A Minibinder for the Molybdopterin Synthase Catalytic Subunit

A tryptophan on a β-strand distinguished this site on the molybdopterin synthase catalytic subunit from Pseudomonadota. Around it lay a second tryptophan, loops bearing tyrosine and proline, and helices with both nonpolar and basic side chains. All structures and binding changes described here came from computation, and none was checked by experiment.

Target sequence: MAVRVQSEDFDAGAEIARLRQGDPKVGAVAAFIGVARDVNDGAAVATLSLEYYPGMTEKALEGIVAEARSRWRLIDVLVVHRVGELKPTDQIVLVAVTSEHRGDAFAACEFLMDYLKTRAPFWKKEATTGGERWVEARGSDDRAASRWNSDGSGERNAEGQNTAPEQTRKTHVG

Starting binder, 66 residues: QELVRRFIYEEPEGLIAELEVFREDGKLRGSLFFANRRRKRRFEVESKPVASLDEAREFLREWAER

Predicted structure:
């Protein structure tokens, strides 16, 4: 199963190893682990709570995986996303991709994360010193996802969409 | 582009699936959103061309049943 949504923690190392194990065609593995931080938008965060739309969130994630597979030649894809209460340092999400060559793996991994943040229904509530708040959509996330549009201004190839190479700017530091 | 129709399917606990049908250049497009009344944020989970409002309604039904 390419997609799991669960409250339990996961063993990222074991999952990554399993994805390439026994498959001699795999030449690259790319993975991203999202981790809960103690600060969001300048506010200290003590805990966060993730809610989802059971059945439908998984289906949305599967659609995102299918889109990645339509754009790049991938061998295997795994998305594991946690829900429920999390604390700073907890793992939130693992995205892992295998492919013959590293360009496909890197591009697909970045694409999956960009789309996940904007197209997968996860509602996040943060407990801060100012009380609890539901996290809203961010313009930076929308811009990151828009880099992958087929008519996207980047015209960049798959490893690039690089309309905004990740290292160029955190565009919201002003 | 012009909003032609909005279909809404709401489950207990405030989970909402919304399909908005837009017309652009004479063609219809359905955009499916999942929302929660209490959380303010909605997510566009799929968008595709549809030939008619009946096709749009089927698009929503397929998501709601799976």
């Amino acid at each position: 199963m390419a997609v799991r949504v669960q409250s339990e923690d996961f063993d990222a190392g074991a999952e990554i190893a399993r994805l390439r194990q026994g498959d001699p065609k795999v030449g690259a593995v790319a993975a991203f682990i999202g981790v809960a931080r103690d600060v969001n938008d300048g506010a200290a965060v003590a805990t966060l709570s993730l809610e989802y739309y059971p059945g439908m969130t998984e289906k949305a994630l599967e659609g995102i995986v299918a889109e990645a597979r339509s754009r790049w030649r991938l061998i295997d894809v795994l998305v594991v996303h946690r829900v429920g209460e999390l604390k700073p340092t907890d793992q939130i999400v693992l995205v892992a991709v295998t492919s013959e060559h590293r360009g496909d793996a890197f591009a697909a991994c970045e694409f999956l994360m960009d789309y996940l943040k904007t197209r997968a229904p996860f509602w996040k509530k943060e407990a801060t010193t100012g009380g609890e708040r539901w996290v809203e959509a961010r313009g930076s996330d929308d811009r990151a996802a828009s880099r992958w549009n087929s008519d996207g201004s980047g015209e960049r190839n798959a490893e690039g969409q690089n309309t905004a190479p990740e290292q160029t700017r955190k565009t919201h530091v002003g | 582009q012009e909003l032609v129709r909005r279909f809404i399917y709401e489950e207990p606990e405030g989970l909402i699936a919304e399909l908005e049908v837009f017309r652009e250049d004479g063609k219809l497009r359905g955009s499916l959103f999942f929302a929660n009344r209490r959380r303010k944020r909605r997510f566009e989970v799929e968008s595709k061309p549809v030939a008619s409002l009946d096709e749009a309604r089927e698009f929503l039904r397929e998501w709601a049943e799976r």

At the outset, the binder's Leu15, Phe34, Phe43 and Val45 presented a nonpolar sheet face to the target's Tyr53, Met56, Ala60, Pro121 and Trp123. A binder loop carrying Arg39 and Arg41 also reached Trp123, while the binder's helix met target Lys59 and Ala60. Each candidate was made from the current lead, the best design so far, and compared with it. All substitutions were in the binder.

The first candidate, p.Ala35Gly, ranked level with the starting design, which remained the lead. Both residues only grazed target Trp123 from the third strand, suggesting that the methyl group contributed little.

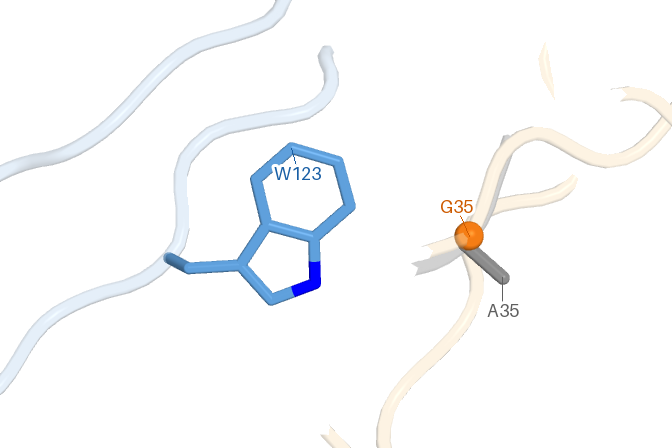
The p.Ala35Gly substitution beside target Trp123, with the old side chain gray, the new one orange and target residues blue. Only one of the repeated predictions is pictured each time, with dashes for its possible hydrogen bonds; the text goes by what most predictions agree on, which may be fewer bonds.

With p.Arg66Tyr, predicted affinity was essentially unchanged, and the lead stood. The terminal arginine had brushed the target's Gly55, Met56 and Lys59. Tyrosine lay more fully against Met56 and Lys59, but this added contact brought no evident benefit.

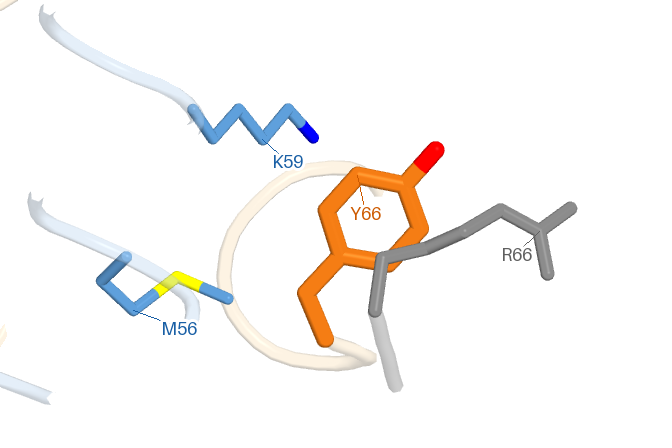
The p.Arg66Tyr substitution with target Met56 and Lys59.

The pair p.Phe43Arg and p.Glu44Asp was disfavored by the calculation and discarded. On the fourth strand, Phe43 had rested along the target from Arg119 to Trp123, whereas Glu44 had scarcely reached it. The candidate could not be placed reliably, so its contacts were unknown. Exchanging a well-packed ring for a charge was a plausible cause, though not an isolated one.

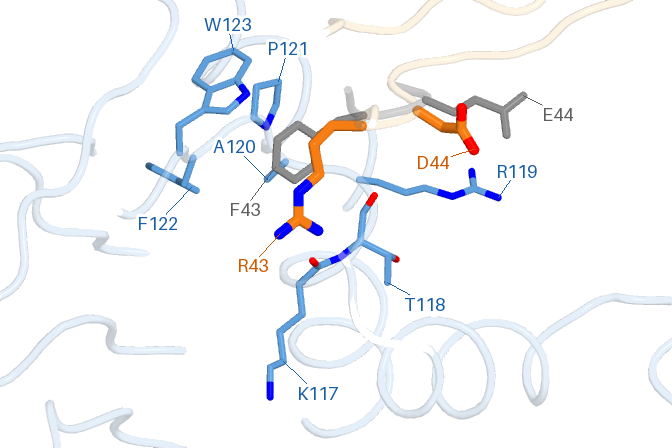
The p.Phe43Arg and p.Glu44Asp candidate laid onto the earlier design's pose, with target Lys117 through Trp123.

The p.Lys40Pro candidate was predicted to bind more tightly and became the lead. This loop lysine had made no lasting target contact. Proline packed against the target's Trp134 and Glu136, and its backbone hydrogen-bonded to Trp123. The binder shifted, and its Arg41 also reached target Glu136. Because proline restricts backbone rotation, it may have held the loop in a suitable shape.

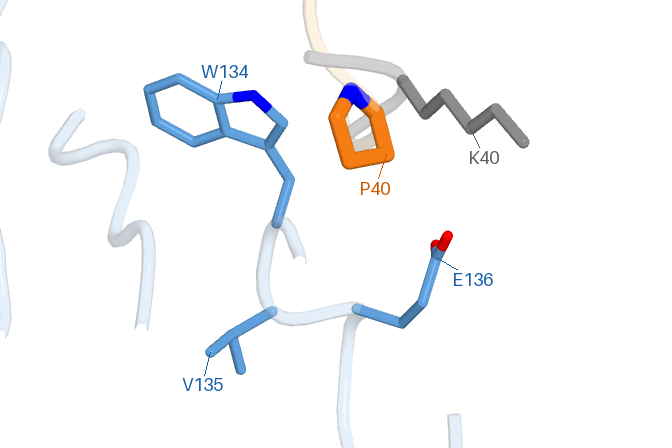
The p.Lys40Pro substitution with target Trp134, Val135 and Glu136.

Together, p.Glu11Leu and p.Glu46Ala came out ahead in the prediction and were carried forward. Glu11, on the first strand, had packed against and hydrogen-bonded to target Tyr53, which leucine only skimmed. Position 46 made no consistent contact in either form, although binder Trp63 now reached target Met56. These contacts did not readily explain the gain, and neither substitution could be credited alone.

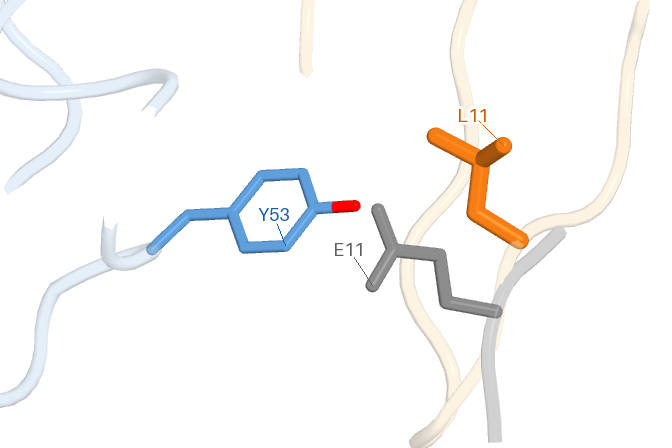
The p.Glu11Leu substitution beside target Tyr53.

Predicted affinity was much higher with p.Leu15Tyr, which gave the next lead. Like leucine, tyrosine packed from the second strand against the target's Tyr53 and Trp123. The binder shifted, however, bringing its Phe34 against Trp123 and the backbone of its Glu62 into a hydrogen bond with target Lys59. Since position 15 kept the same partners, the gain may have come from this reseating.

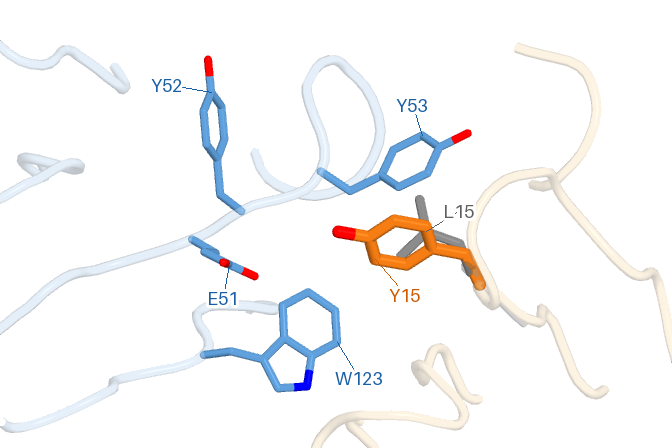
The p.Leu15Tyr substitution with target Glu51, Tyr52, Tyr53 and Trp123.

The p.Trp63Asp candidate ranked far lower and was set aside. From the binder's helix, tryptophan had covered the target's Met56, Lys59 and Ala60. Aspartate offered only a salt bridge to Lys59, and the hydrogen bond from binder Glu62 disappeared. Binder Glu44 gained a salt bridge to target Arg119 and Val45 reached target Met56, but these apparently could not replace a broad nonpolar surface.

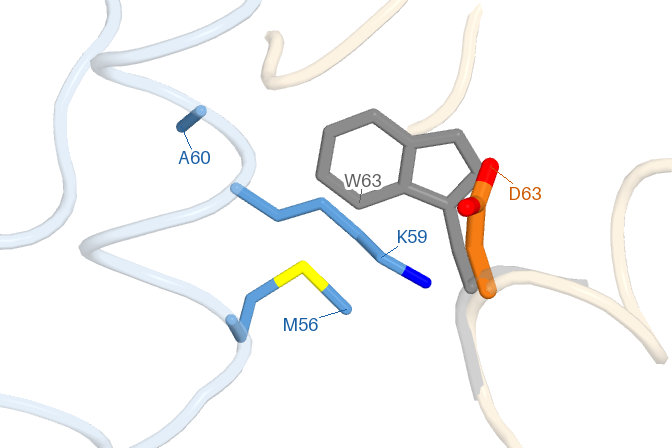
The p.Trp63Asp substitution with target Met56, Lys59 and Ala60.

The calculation favored p.Val45Ile combined with p.Ala64Val, and both entered the lead. On the fourth strand, isoleucine kept valine's contacts with the target's Ala60 and Pro121 and extended to Met56. In the helix, Val64 lightly touched Met56, where alanine had made no stable contact. Slightly larger nonpolar groups probably filled this region better, although their contributions were not separated.

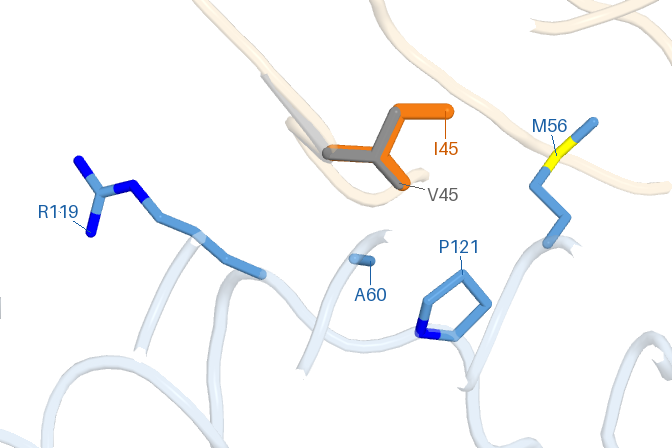
The p.Val45Ile substitution with target Met56, Ala60, Arg119 and Pro121.

A candidate carrying p.Pro40Leu and p.Glu44Asp was predicted to bind more weakly and was dropped. Leucine still packed against the target's Trp134 and Glu136, but the backbone hydrogen bond to Trp123 passed to binder Arg41. The shorter aspartate lost the salt bridge that Glu44 made with target Arg119 in the current lead. A looser loop, the lost ion pair or both could have been responsible.

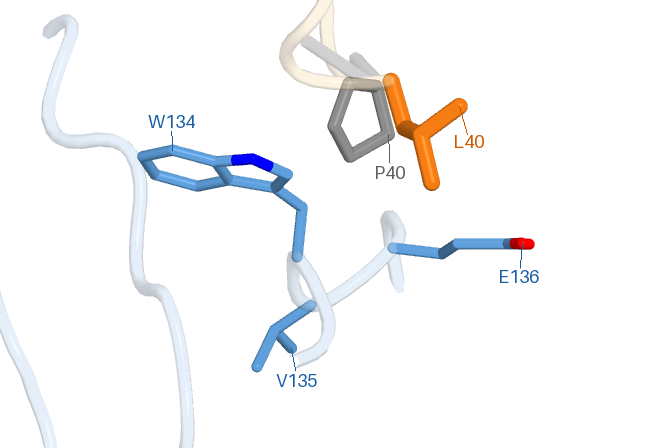
The p.Pro40Leu substitution with target Trp134, Val135 and Glu136.

With p.Ile45Arg, the design came out far behind in the prediction, so isoleucine stayed. Arginine still met the target's Met56 and Ala60 but left Pro121, forming a backbone hydrogen bond with target Ala158 and a salt bridge with Glu159. The binder moved, and its helix lost contacts with target Lys59 and Ala60. A long, charged side chain seemed poorly suited to this nonpolar patch.

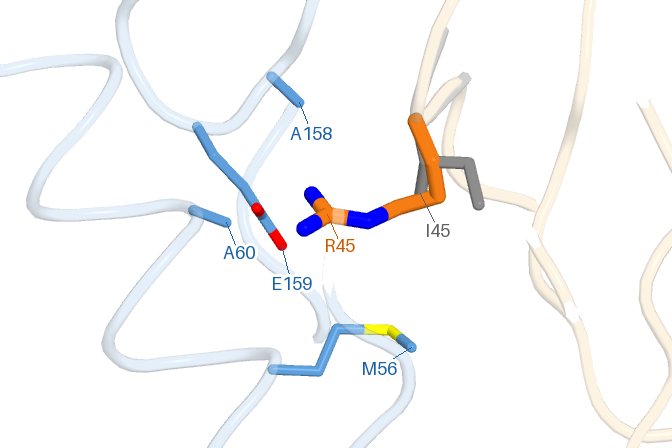
The p.Ile45Arg substitution, with the old binder laid onto the new pose, beside target Met56, Ala60, Ala158 and Glu159.

Predicted affinity was lower for p.Arg39Gln, which was not retained. The loop arginine had lain against the target's Trp123 and Trp134 while forming a salt bridge with Glu51. Glutamine preserved the packing and hydrogen-bonded to Glu51 and Trp123, while the backbone bond to Trp123 moved from binder Pro40 to Arg41. The positive charge probably mattered, as it suited both an acid and neighboring aromatic rings.

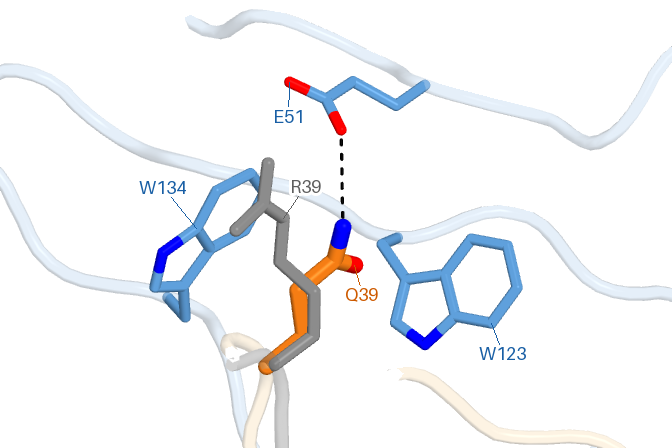
The p.Arg39Gln substitution with target Glu51, Trp123 and Trp134.

The combination of p.Phe34Leu and p.Phe43Arg was strongly disfavored by the calculation, leaving the lead unchanged. On the third strand, Leu34 kept phenylalanine's target partners, Tyr53, Met56, Pro121 and Trp123. Arg43 hydrogen-bonded to the target backbone at Lys117 and Phe122 but gave up packing on Arg119 and Ala120. The binder's loop lost its hydrogen bonds to target Trp123 and Lys117, though Arg41 found target Asp142. New polar contacts apparently did not compensate for removing both rings.

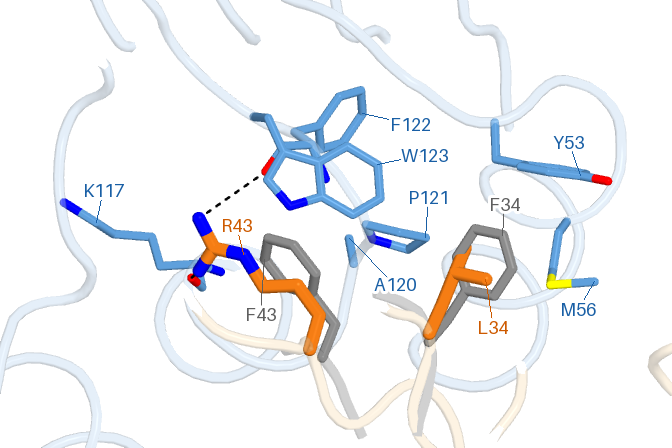
The p.Phe34Leu and p.Phe43Arg substitutions with target residues including Tyr53, Met56, Pro121 and Trp123.

Pairing p.Arg41Ala with p.Trp63Gln gave a candidate that ranked much lower and went no further. Arg41 had hydrogen-bonded to the backbone of target Lys117 and packed against Glu136 and Ala137. Alanine made only a backbone bond to Trp123, in place of binder Pro40. Gln63 merely grazed the target's Met56 and Lys59. Both the loop and the helix lost contact, so the penalty could not be apportioned.

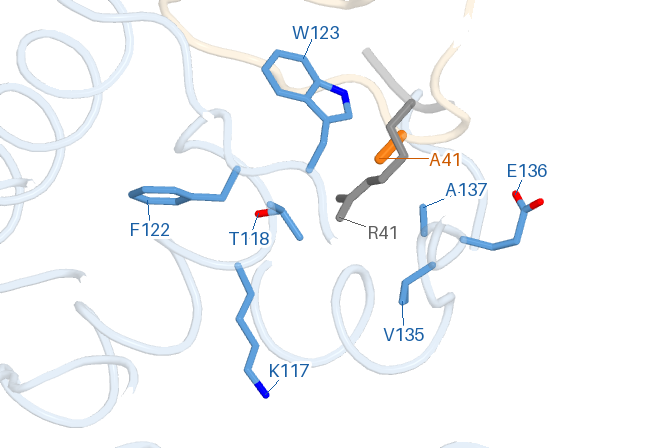
The p.Arg41Ala substitution with target residues including Lys117, Trp123, Glu136 and Ala137.

For p.Tyr15Asn with p.Glu44Gln, the prediction showed no appreciable change, and the lead was kept. Asn15 retained target Tyr53 but lost Trp123, which binder Asn36 now contacted. Gln44 gave up the salt bridge to target Arg119. Neither that bridge nor a ring at position 15 therefore appeared essential, and the earlier gain from tyrosine could not simply be attributed to aromatic packing.

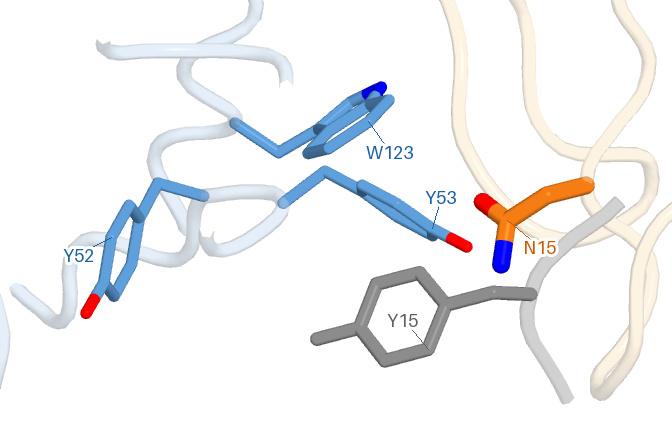
The p.Tyr15Asn substitution with target Tyr52, Tyr53 and Trp123.

The candidate with p.Arg39Gln and p.Phe43Met was predicted to bind much more weakly and was rejected. Gln39 traded the salt bridge with target Glu51 for a hydrogen bond to the Val135 backbone, although binder Arg38 took over the ion pair. Met43 lay along the target from Thr118 to Pro121 but missed Trp123, and the loop lost its bonds to target Trp123 and Lys117. The drop exceeded that for p.Arg39Gln alone, suggesting that flexible methionine was a poor replacement for the ring.

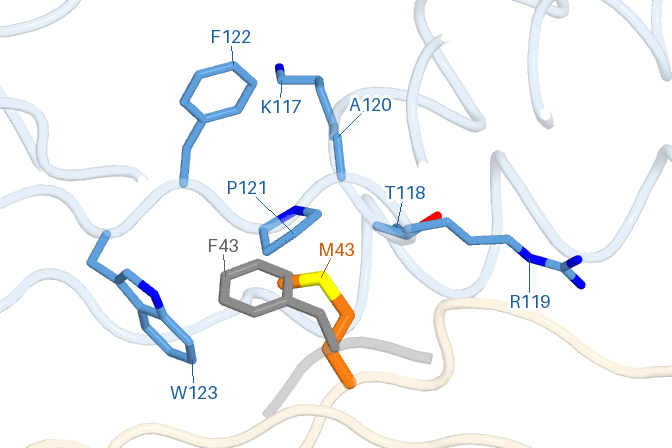
The p.Phe43Met substitution with target Lys117 through Trp123.

The p.Trp63Arg candidate came out behind in the prediction, and tryptophan remained. Arginine packed against target Lys59 but not Met56 or Ala60, and binder Glu62 lost its hydrogen bond to Lys59. The penalty was smaller than with aspartate, perhaps because the longer side chain preserved some packing.

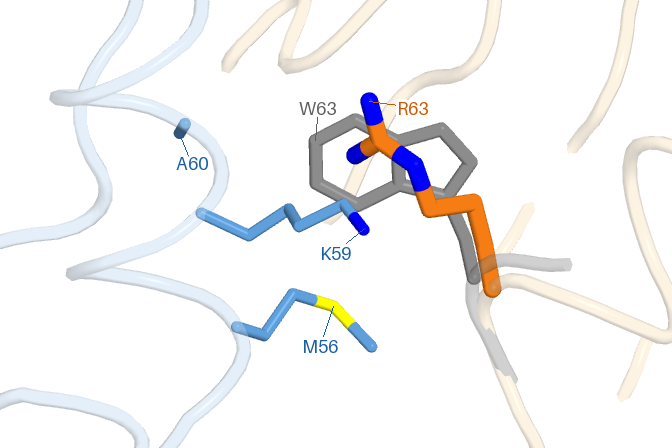
The p.Trp63Arg substitution with target Met56, Lys59 and Ala60.

The best design was therefore the eighth candidate, which carried p.Glu11Leu, p.Leu15Tyr, p.Lys40Pro, p.Val45Ile, p.Glu46Ala and p.Ala64Val. Its interface was modelled with confidence, and its predicted affinity was far higher than that of the starting binder.

Final sequence: QELVRRFIYELPEGYIAELEVFREDGKLRGSLFFANRRRPRRFEIASKPVASLDEAREFLREWVER

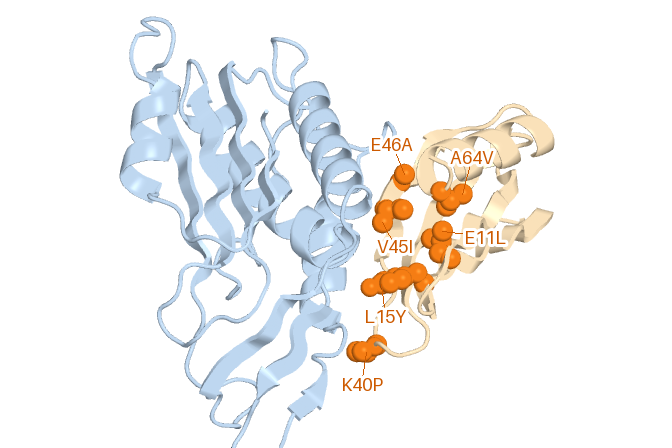
The final complex, with the target pale blue, the binder pale orange and side chains that differ from the start shown as orange spheres.

Overall, the predictions favored nonpolar coverage of the target's Met56, Ala60, Pro121 and Trp123. The binder supplied it through phenylalanines at 34 and 43, a branched aliphatic residue at 45 and tryptophan at 63, although neither phenylalanine was tested alone. In the loop, they favored arginine at 39 to pair with target Glu51 and proline at 40 beside target Trp134. Arg41 added a bond to the target backbone, but its separate value was unresolved. Tyrosine was preferred to leucine at 15, yet asparagine was tolerated there alongside glutamine at 44.

The substitutions to avoid, by these predictions, were those placing charged or polar side chains at 43, 45 or 63, or removing the charge at 39. New salt bridges did not rescue candidates that had given up nonpolar packing.